User: The target is alkylmercury lyase, from Bacteria, and the binder is a nanobody, with each chain numbered sequentially from its first residue.
Target sequence: MIEFQYFNDCPNASTTLNNLKTLIKKNVININEVKIVEIESPEDAAKLNFQGSPTILINGIDIYTGEIPDNTNFSCRYYLFDGKRTGIMSEEYIKLKYEEYKIKQK
Starting nanobody, the first parent: QVQLVESGGGLVQPGGSLRLSCAASGFTLSNGGMGWFRQDPGKEREFVAALALLLDIAAYADSVKGRFTISRDNAKNTLYLQMNNPKPEDTAVYYCARREILLRITNVEAYDYWGQGTQVTVSS

Predicted structure:
Amino acid sequence: MIEFQYFNDCPNASTTLNNLKTLIKKNVININEVKIVEIESPEDAAKLNFQGSPTILINGIDIYTGEIPDNTNFSCRYYLFDGKRTGIMSEEYIKLKYEEYKIKQK
Amino acid sequence: QVQLVESGGGLVQPGGSLRLSCAASGFTLSNGGMGWFRQDPGKEREFVAALALLLDIAAYADSVKGRFTISRDNAKNTLYLQMNNPKPEDTAVYYCARREILLRITNVEAYDYWGQGTQVTVSS
């Protein structure tokens, strides 16, 4: 299961969502494994240990940290890729992590 | 309360076309999934098409790919199934269904709400 978590006011969430959408359209990711979660309140964020918008979990594991979330951040999230700070997870990175965790699912 | 009301069923000739409608109430077409399923008497419901609403991505059963198109009109809160080039094998009761969360949207057992069904008959 791949889970996309976001809140509406984060502009980078839409770009990452489109990257996920592209992988689904290419049949790289099975649509039946996809879950979309909108975070509507700080209480929802706390219940889910939301790491900021957008977050992608695979089987409950944050694909950027490689860890199960254990704290809460109700804000727009930044990532560091190749020394560059960005709020976007690339199609290539999402694909890499999905394939990595799919292999471990044996 | 969630309601789904199918319409547009009827008799259609092979090679013709028919459009089914599903008027939804009690929720908006913004997130989760919507699906079309069909059933012959004495058989289980089978998947026809589903739409991941937020993603605007459709999935189709292999038997209908290239012939049927799922779509929606958010202003009318209505889901559609455009049935082009129908075959006698497409004769069935067609059901509209709602999946509140986006997950397993091609799986009949995952769906939360169902319409009453509309009969489609493809004649020779």
């Amino acid at each position: 299961m791949i889970e996309f978590q976001y809140f509406n006011d984060c502009p980078n969430a839409s770009t990452t969502l489109n990257n996920l959408k592209t992988l689904i359209k290419k049949n790289v990711i099975n649509i039946n494994e996809v879950k979309i979660v909108e975070i509507e309140s700080p209480e929802d964020a706390a219940k889910l240990n939301f790491q900021g918008s957008p977050t992608i979990l695979i089987n409950g594991i944050d694909i950027y940290t490689g860890e199960i979330p254990d704290n809460t951040n109700f804000s727009c999230r930044y990532y560091l890729f190749d020394g560059k700070r960005t709020g976007i997870m690339s199609e290539e990175y999402i694909k890499l992590k999905y394939e990595e965790y799919k292999i471990k699912q044996k | 309360q969630v309601q789904l009301v199918e319409s547009g069923g009827g008799l259609v000739q092979p090679g013709g076309s028919l459009r089914l409608s599903c008027a939804a109430s009690g929720f908006t077409l913004s997130n989760g999934g919507m699906g079309w399923f069909r059933q012959d008497p004495g058989k289980e419901r089978e998947f026809v098409a589903a739409l991941a609403l937020l993603l605007d991505i459709a999935a189709y059963a292999d038997s209908v790919k290239g012939r049927f198109t799922i779509s929606r009109d958010n202003a009318k809160n209505t889901l559609y199934l455009q049935m082009n080039n129908p075959k006698p094998e497409d004769t069935a009761v067609y059901y509209c269904a709602r999946r509140e969360i986006l997950l397993r949207i091609t799986n009949v057992e995952a769906y939360d709400y169902w319409g009453q069904g509309t009969q489609v008959t493809v004649s020779s």
Every structure, gain, loss and neutral result discussed here is a computational estimate, not a measurement. The first variant carries Leu55→Tyr. What does that position do, and how does the substitution fare?

Reply: Leu55 sits in CDR2, where its side chain rests against the target's Leu17. Replacing it with Tyr is strongly disfavored by the calculation, and the parent stays unchanged. The model finds no reliable placement for Tyr55, so there are no new contacts to compare. A likely reason is size: a bulky aromatic ring may not fit where Leu does.

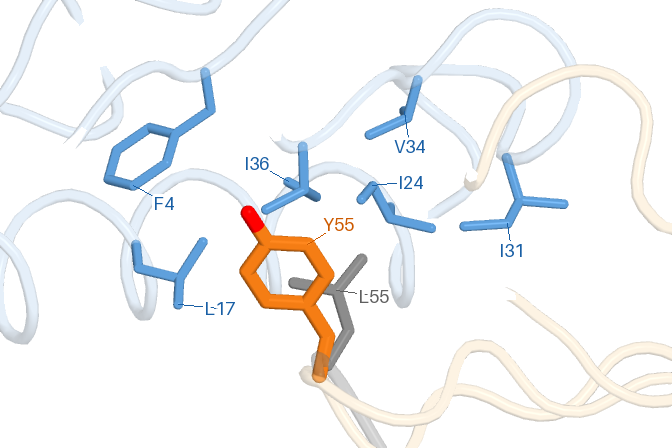
Close-up of Leu55→Tyr laid onto the parent's pose, with the old side chain gray, the new one orange and target residues, including Leu17 and Ile36, blue. Dashes in these pictures mark polar contacts in a single prediction; the text counts only contacts that most of the models share.

User: The next variant has two substitutions, Leu55→Val and Arg104→Asn. What was each residue doing?

Reply: Leu55 touches the target's Leu17. Arg104, in CDR3, pairs with the target's Asn32 through a hydrogen bond between the two backbones. Together the substitutions are predicted to impair binding severely, so neither is kept. Neither new residue is placed with any confidence. Val is greasy like Leu but smaller, so it may fill the space by Leu17 less well; the pair cannot show how much of the loss is due to Asn104.

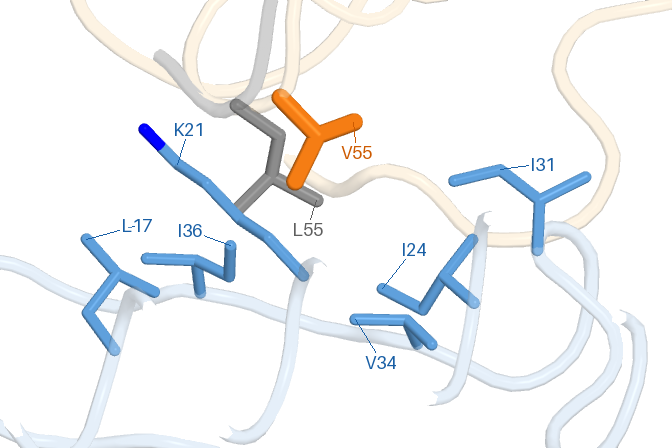
Close-up of Leu55→Val, with the target's Leu17, Lys21 and Ile36 among the residues drawn.

User: Next door in CDR2, what about Asp56→Ile?

Reply: Asp56 has no steady contact with the target in the parent, which might make it look free to change. Even so, the substitution is predicted to be highly deleterious, and Asp56 stays. The model cannot settle how the Ile variant sits. The contacts do not explain the result. What changes for certain is that a negative charge gives way to a greasy side chain.

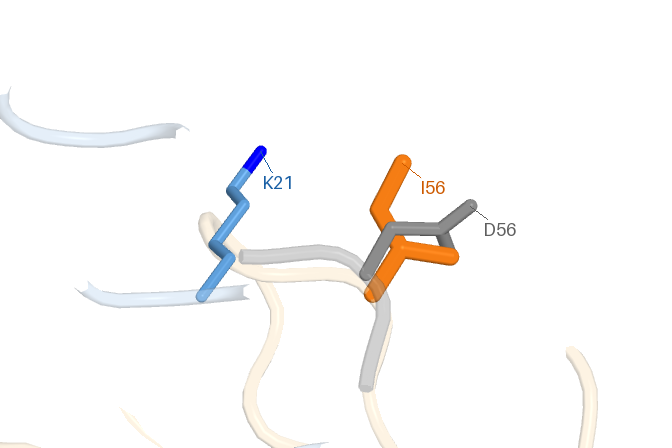
Close-up of Asp56→Ile, with the target's Lys21 drawn.

User: Now Arg104→Leu, as a single substitution in CDR3?

Reply: The contact recorded for Arg104 is the backbone hydrogen bond to the target's Asn32, with nothing noted for its long, charged side chain. The calculation disfavors Leu104 by a wide margin, and the parent keeps Arg. No dependable pose emerges for the variant. Since the known contact belongs to the backbone, which Leu also has, the contacts alone do not say why the side chain matters.

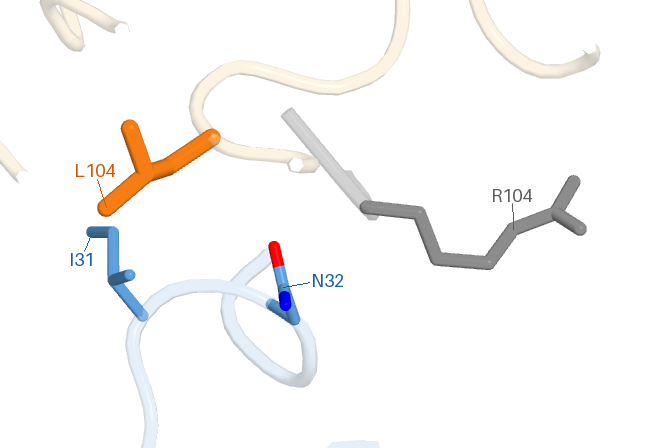
Close-up of Arg104→Leu laid onto the parent's pose, with the target's Ile31 and Asn32 drawn.

User: What happens with Ile57→Pro and Asn107→Ser combined?

Reply: Ile57, in CDR2, lies against the target's Lys21, Ile24 and Lys25. Asn107, in CDR3, makes only marginal contact with the target's Asn32. The pair is predicted to be strongly deleterious and is dropped. Neither Pro57 nor Ser107 gets a trustworthy position. Pro is rigid and smaller than Ile, which could plausibly cost contact at position 57, but the two substitutions are not separated.

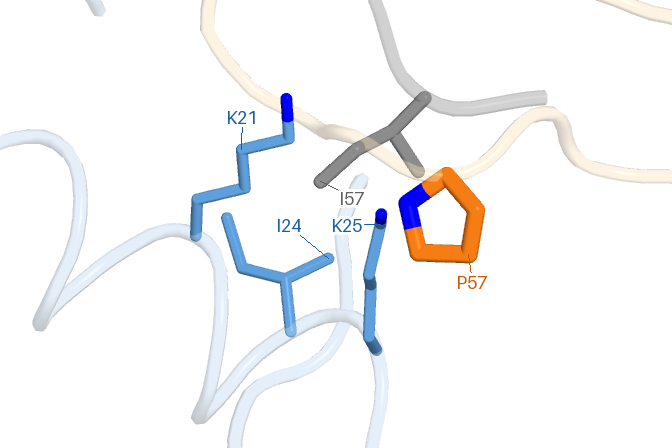
Close-up of Ile57→Pro laid onto the parent's pose, with the target's Lys21, Ile24 and Lys25 drawn.

User: Thr106→His is the next variant. What is at stake there?

Reply: Thr106, in CDR3, is closely tied to the target's Asn32: it touches that residue, bonds to it through its own backbone, and makes a further hydrogen bond to it. His106 is predicted to impair binding, though less drastically than the variants so far, and the parent keeps Thr. His still touches Asn32 and keeps the backbone hydrogen bond, but the further one is gone. Elsewhere, the binder's Ile57 reaches the target's Ile31, and Leu102 gains a backbone-to-backbone hydrogen bond with the target's Ile36. The lost hydrogen bond may outweigh those gains.

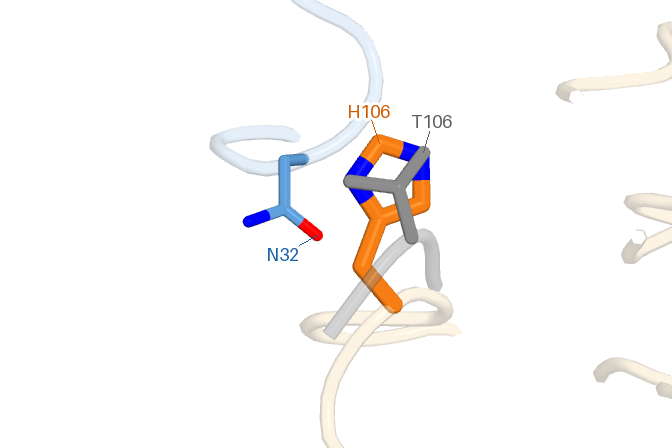
Close-up of Thr106→His, with the target's Asn32 drawn.

User: And Leu102→Ile, also in CDR3?

Reply: Leu102 rests on the target's Ile36, one greasy side chain against another. The substitution is predicted to be neutral, so the parent is left as it is. Ile102 touches the same Ile36. That fits the chemistry, since Leu and Ile are equally greasy and the same size, differing only in where they branch.

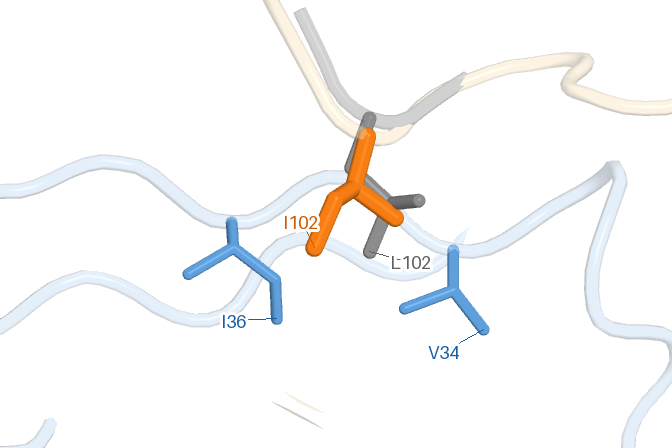
Close-up of Leu102→Ile, with the target's Val34 and Ile36 drawn.

User: Back to position 55, this time with Leu55→Phe. Could a purely greasy ring do Leu's job against the target's Leu17?

Reply: Greasiness alone does not appear to be enough. Phe55 is heavily disfavored by the calculation, and Leu55 remains in the parent. The model again fails to settle on a pose. Phe lacks Tyr's hydroxyl yet fares badly too, which is consistent with the ring's bulk being a problem here.

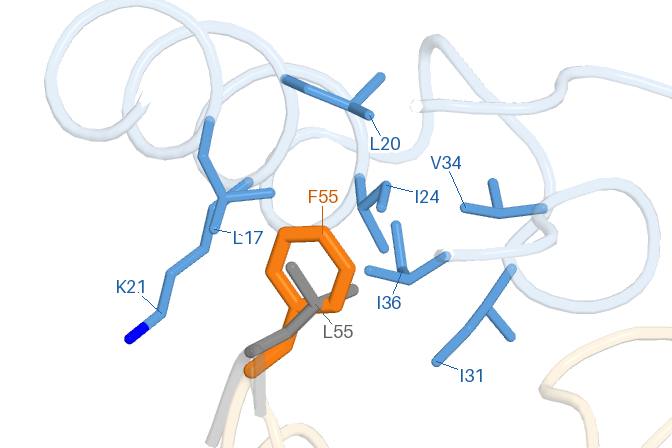
Close-up of Leu55→Phe, with the target's Leu17, Lys21 and Ile36 among the residues drawn.

User: Suppose the same position becomes charged: Leu55→Glu?

Reply: This gives up Leu55's greasy contact with the target's Leu17 for a negative charge. The variant is predicted to bind far worse than the parent and is not carried forward. Glu55 has no well-defined placement. A charge facing a greasy residue such as Leu17 is a poor match, which probably contributes, even though the target has a lysine, Lys21, in the same region.

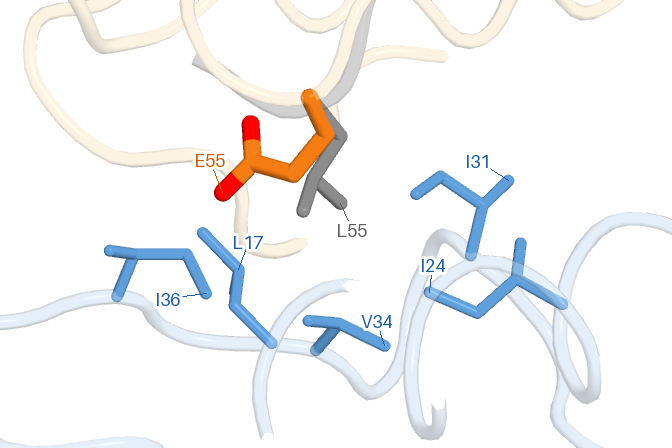
Close-up of Leu55→Glu laid onto the parent's pose, with the target's Leu17, Ile24 and Ile36 among the residues drawn.

User: What about a charge at position 102, with Leu102→Arg?

Reply: Leu102 is the residue resting on the target's Ile36. Here the calculation predicts a large loss of binding, and the parent keeps Leu. Arg102 cannot be positioned reliably. The likely reason is polarity: a long, positively charged side chain is a poor partner for greasy Ile36, whereas Ile at this position keeps the contact.

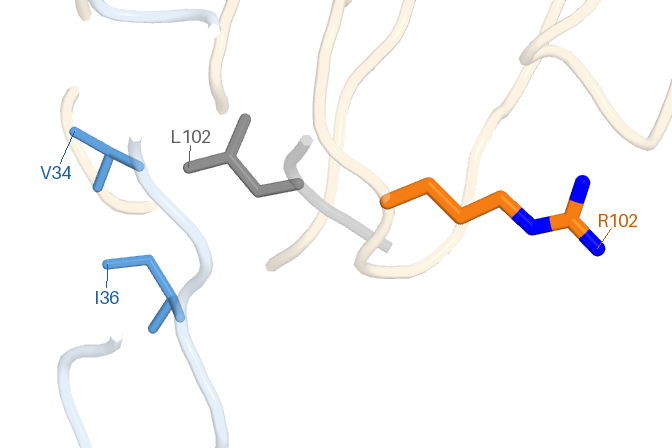
Close-up of Leu102→Arg, with the target's Val34 and Ile36 drawn.

User: Leu102→Ala arrives together with Thr106→Gln. How does that pair do?

Reply: Leu102 supplies the contact with the target's Ile36, and Thr106 supplies the contact and hydrogen bonds to the target's Asn32. Changing both is predicted to be severely deleterious, so both original residues stay. The variant yields no pose worth reading for contacts. Ala is much smaller than Leu and would offer Ile36 less greasy surface, but this pair alone cannot divide the blame.

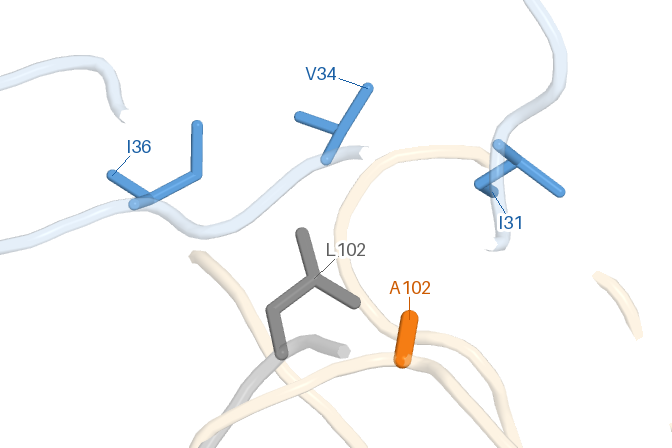
Close-up of Leu102→Ala, with the target's Ile31, Val34 and Ile36 drawn.

User: Another CDR3 pair: Leu103→Tyr with Ile105→Ser?

Reply: Leu103 touches the target's Met1. Ile105 lies against the target's Ile31 and also gives a backbone hydrogen bond to Asn32. The pair is strongly disfavored by the calculation, and the parent is unchanged. Neither new side chain is placed with confidence. Ser is small and polar, so it would probably serve greasy Ile31 poorly, though Tyr103 may be responsible for some or all of the loss.

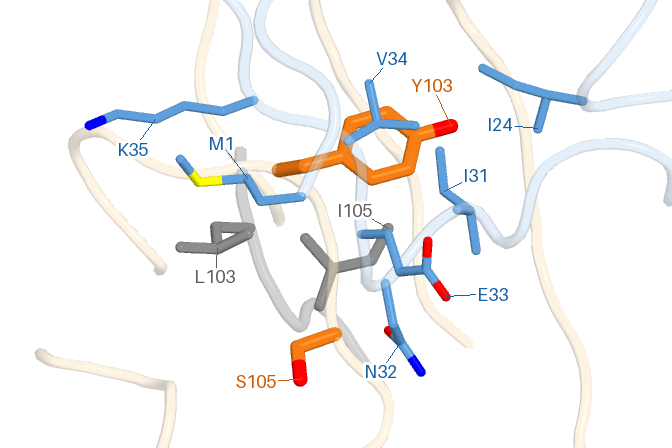
Close-up of Leu103→Tyr and Ile105→Ser laid onto the parent's pose, with the target's Met1, Ile31, Asn32 and Lys35 among the residues drawn.

User: Then Ile57→Phe with Thr106→Gly?

Reply: Ile57 covers the target's Lys21, Ile24 and Lys25, while Thr106 holds Asn32. The combination is predicted to impair binding greatly, and neither substitution is retained. No firm pose is available. Gly has no side chain with which to replace Thr's interactions, a plausible part of the loss; what Phe57 does by itself remains unknown.

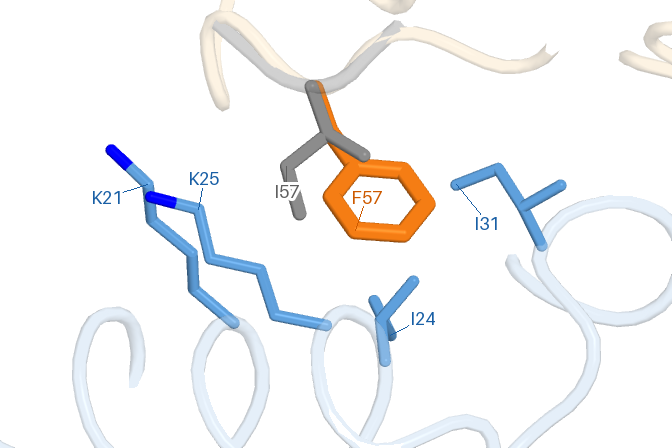
Close-up of Ile57→Phe laid onto the parent's pose, with the target's Lys21, Ile24, Lys25 and Ile31 drawn.

User: Can Thr106→Gln be judged by itself?

Reply: Yes, this variant isolates it. Thr106 starts with its contact and two kinds of hydrogen bond to the target's Asn32. Gln106 is predicted to be deleterious, a plain loss but not among the largest, and Thr stays. Gln keeps the contact and the backbone hydrogen bond but not the other one. The binder's Asn107 gains a hydrogen bond to Asn32, and Leu102 gains a backbone pairing with Ile36, yet these do not rescue the prediction. Gln is longer than Thr, and may suit this spot less well. Because Gln106 alone falls less far than it did alongside Ala102, Ala102 probably adds to the damage in that pair.

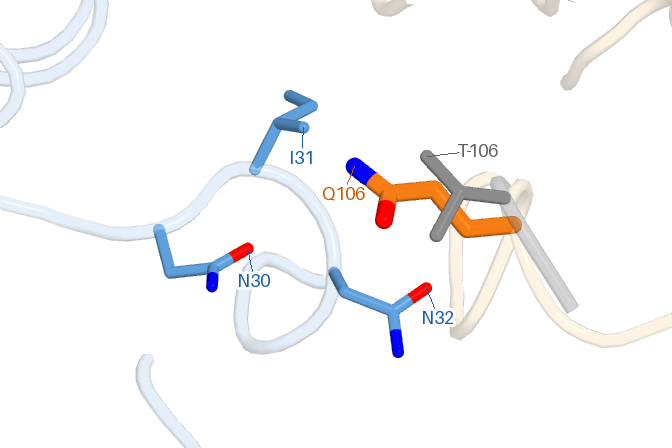
Close-up of Thr106→Gln, with the target's Asn30, Ile31 and Asn32 drawn.

User: Next come Leu55→Ile and Arg104→Ser together.

Reply: Leu55 meets the target's Leu17, and Arg104 makes the backbone pairing with Asn32. The variant is predicted to bind worse than the parent, by a plain rather than extreme margin, and is set aside. Ile55 actually touches more of the target: Leu17, Lys21 and Ile36, plus a backbone hydrogen bond to Lys21. Ile57 also reaches Ile31. Ser104, however, is left with only slight contact with Asn32. That lost pairing may matter, but the pair does not isolate it, and the added contacts at position 55 clearly do not guarantee a better prediction.

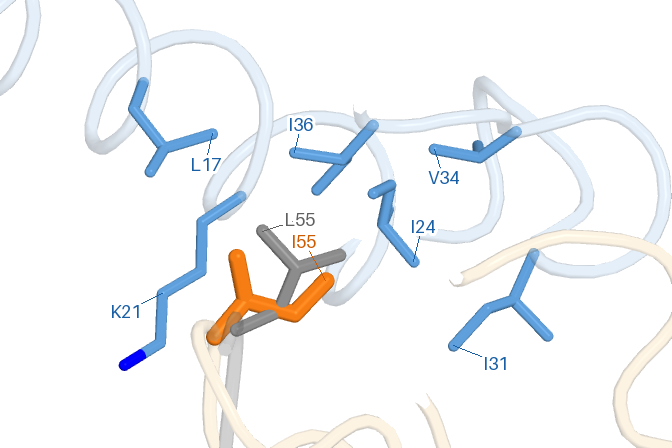
Close-up of Leu55→Ile, with the target's Leu17, Lys21 and Ile36 among the residues drawn.

User: How about two tyrosines, Asn31→Tyr in CDR1 and Ile57→Tyr in CDR2?

Reply: Asn31 has no steady contact with the target, while Ile57 covers Lys21, Ile24 and Lys25. The double substitution is predicted to be highly deleterious, and the parent keeps both residues. The model offers no settled arrangement for either Tyr. Tyr is larger and more polar than Ile, so it may fit poorly at position 57, but a problem at position 31 cannot be excluded.

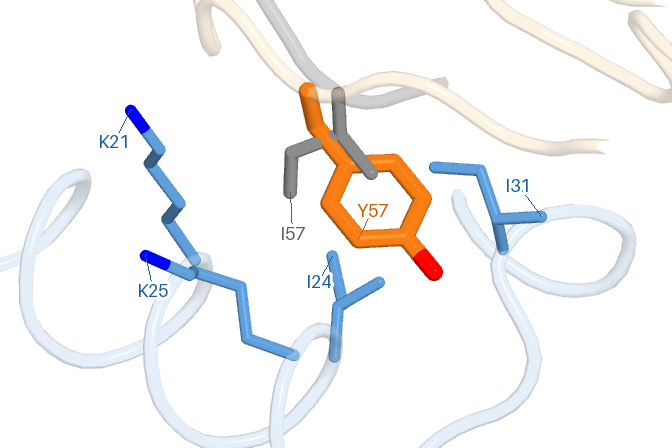
Close-up of Ile57→Tyr, with the target's Lys21, Ile24, Lys25 and Ile31 drawn.

User: In CDR3, consider Arg99→Ser with Leu103→Asp.

Reply: Arg99 has no steady contact with the target, and Leu103 touches Met1. This pair is predicted to improve binding, so Ser99 and Asp103 both enter the new parent. Asp103 now lies against the target's Lys35, while Ser99 still touches nothing steadily. Leu55 also reaches Ile36, and Leu102 gains a backbone hydrogen bond with Ile36, though Arg104 loses its backbone bond with Asn32. A polar residue probably suits charged Lys35 better than greasy Leu would, but the share owed to Ser99 is unknown.

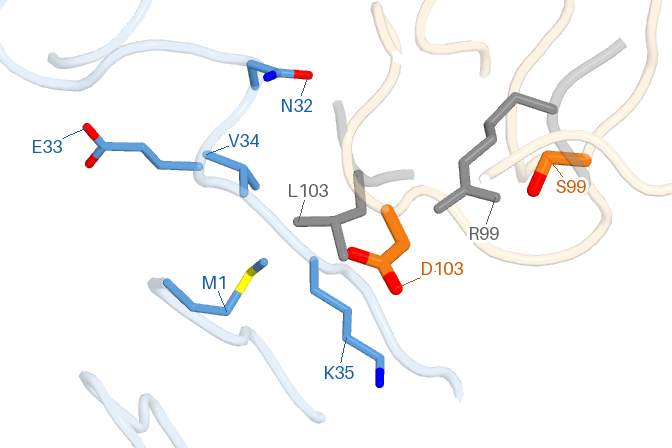
Close-up of Leu103→Asp and Arg99→Ser, with the target's Met1, Asn32 and Lys35 among the residues drawn.

User: On that new parent, what does Gly33→Gln do?

Reply: Gly33 is in CDR1 and makes no steady contact with the target. Gln33 is favored by the calculation, a plain improvement, and is carried forward alongside Ser99 and Asp103. Gln33 makes no steady contact either. The one recorded gain is elsewhere: the binder's Leu102 now also touches the target's Val34. Any benefit from Gln33 may therefore be indirect, and the contacts do not show how it arises.

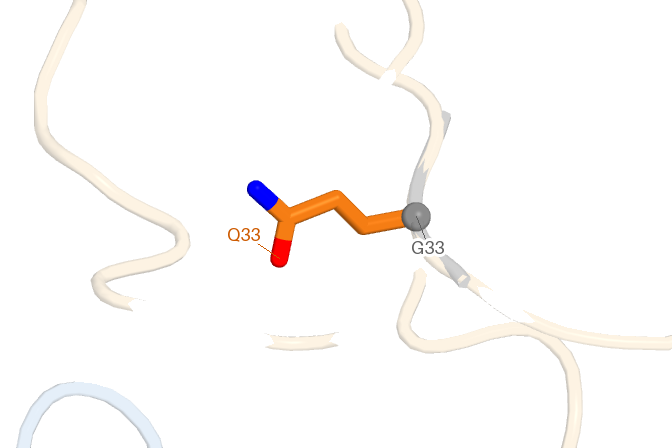
Close-up of Gly33→Gln, where no target residue is close enough to be drawn.

User: And Asp103→Thr, starting from the parent that now includes Gln33?

Reply: Asp103 lies against the target's Lys35. Exchanging it for Thr is predicted to make no real difference, so the parent retains Asp. Thr103 touches Lys35 as well. Thr is polar but uncharged, which suggests that a negative charge is not essential at this position.

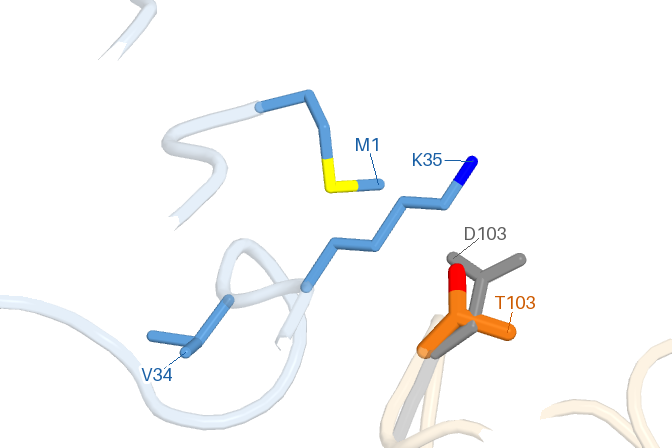
Close-up of Asp103→Thr, with the target's Met1, Val34 and Lys35 drawn.

User: Which design is the overall best, then?

Reply: It is the parent carrying Gly33→Gln, Arg99→Ser and Leu103→Asp. It is predicted to bind far better than the starting nanobody, although confidence in its modelled interface is only moderate.
Best design: QVQLVESGGGLVQPGGSLRLSCAASGFTLSNGQMGWFRQDPGKEREFVAALALLLDIAAYADSVKGRFTISRDNAKNTLYLQMNNPKPEDTAVYYCARSEILDRITNVEAYDYWGQGTQVTVSS

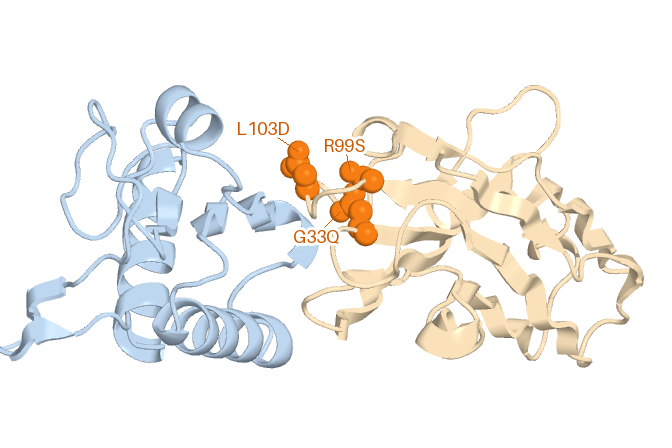
The whole final complex, with the target pale blue, the binder pale orange and the side chains that differ from the start shown as orange spheres.

User: What does this target want from a binder?

Reply: The predictions favor a greasy centre with polar contacts beside it. At position 55, they favor Leu against the target's Leu17 and Ile36. Tyr, Phe and Glu each fail badly alone, so bulky rings and charge are best avoided; Val and Ile were tried only beside changes at Arg104. At 102, Leu or Ile suits Val34 and Ile36, while Arg does not, and Ala looks poor.

Ile57, against Ile24 and Lys25, is best kept, as is Ile105, against Ile31. Every change at either position came with another substitution, so that advice is tentative.

Thr106 has the clearest polar role, at Asn32. His and Gln each keep part of its bonding and are still predicted to be worse. At 103, a small polar residue beside Lys35 looks suitable, with Asp and Thr about equal.

Residues without a steady contact still deserve care. Asp56→Ile is predicted to be very harmful, while Gly33→Gln is predicted to help, and neither effect is explained by direct contact. Arg104 should also stay: Leu there is strongly disfavored, for reasons the contacts leave open.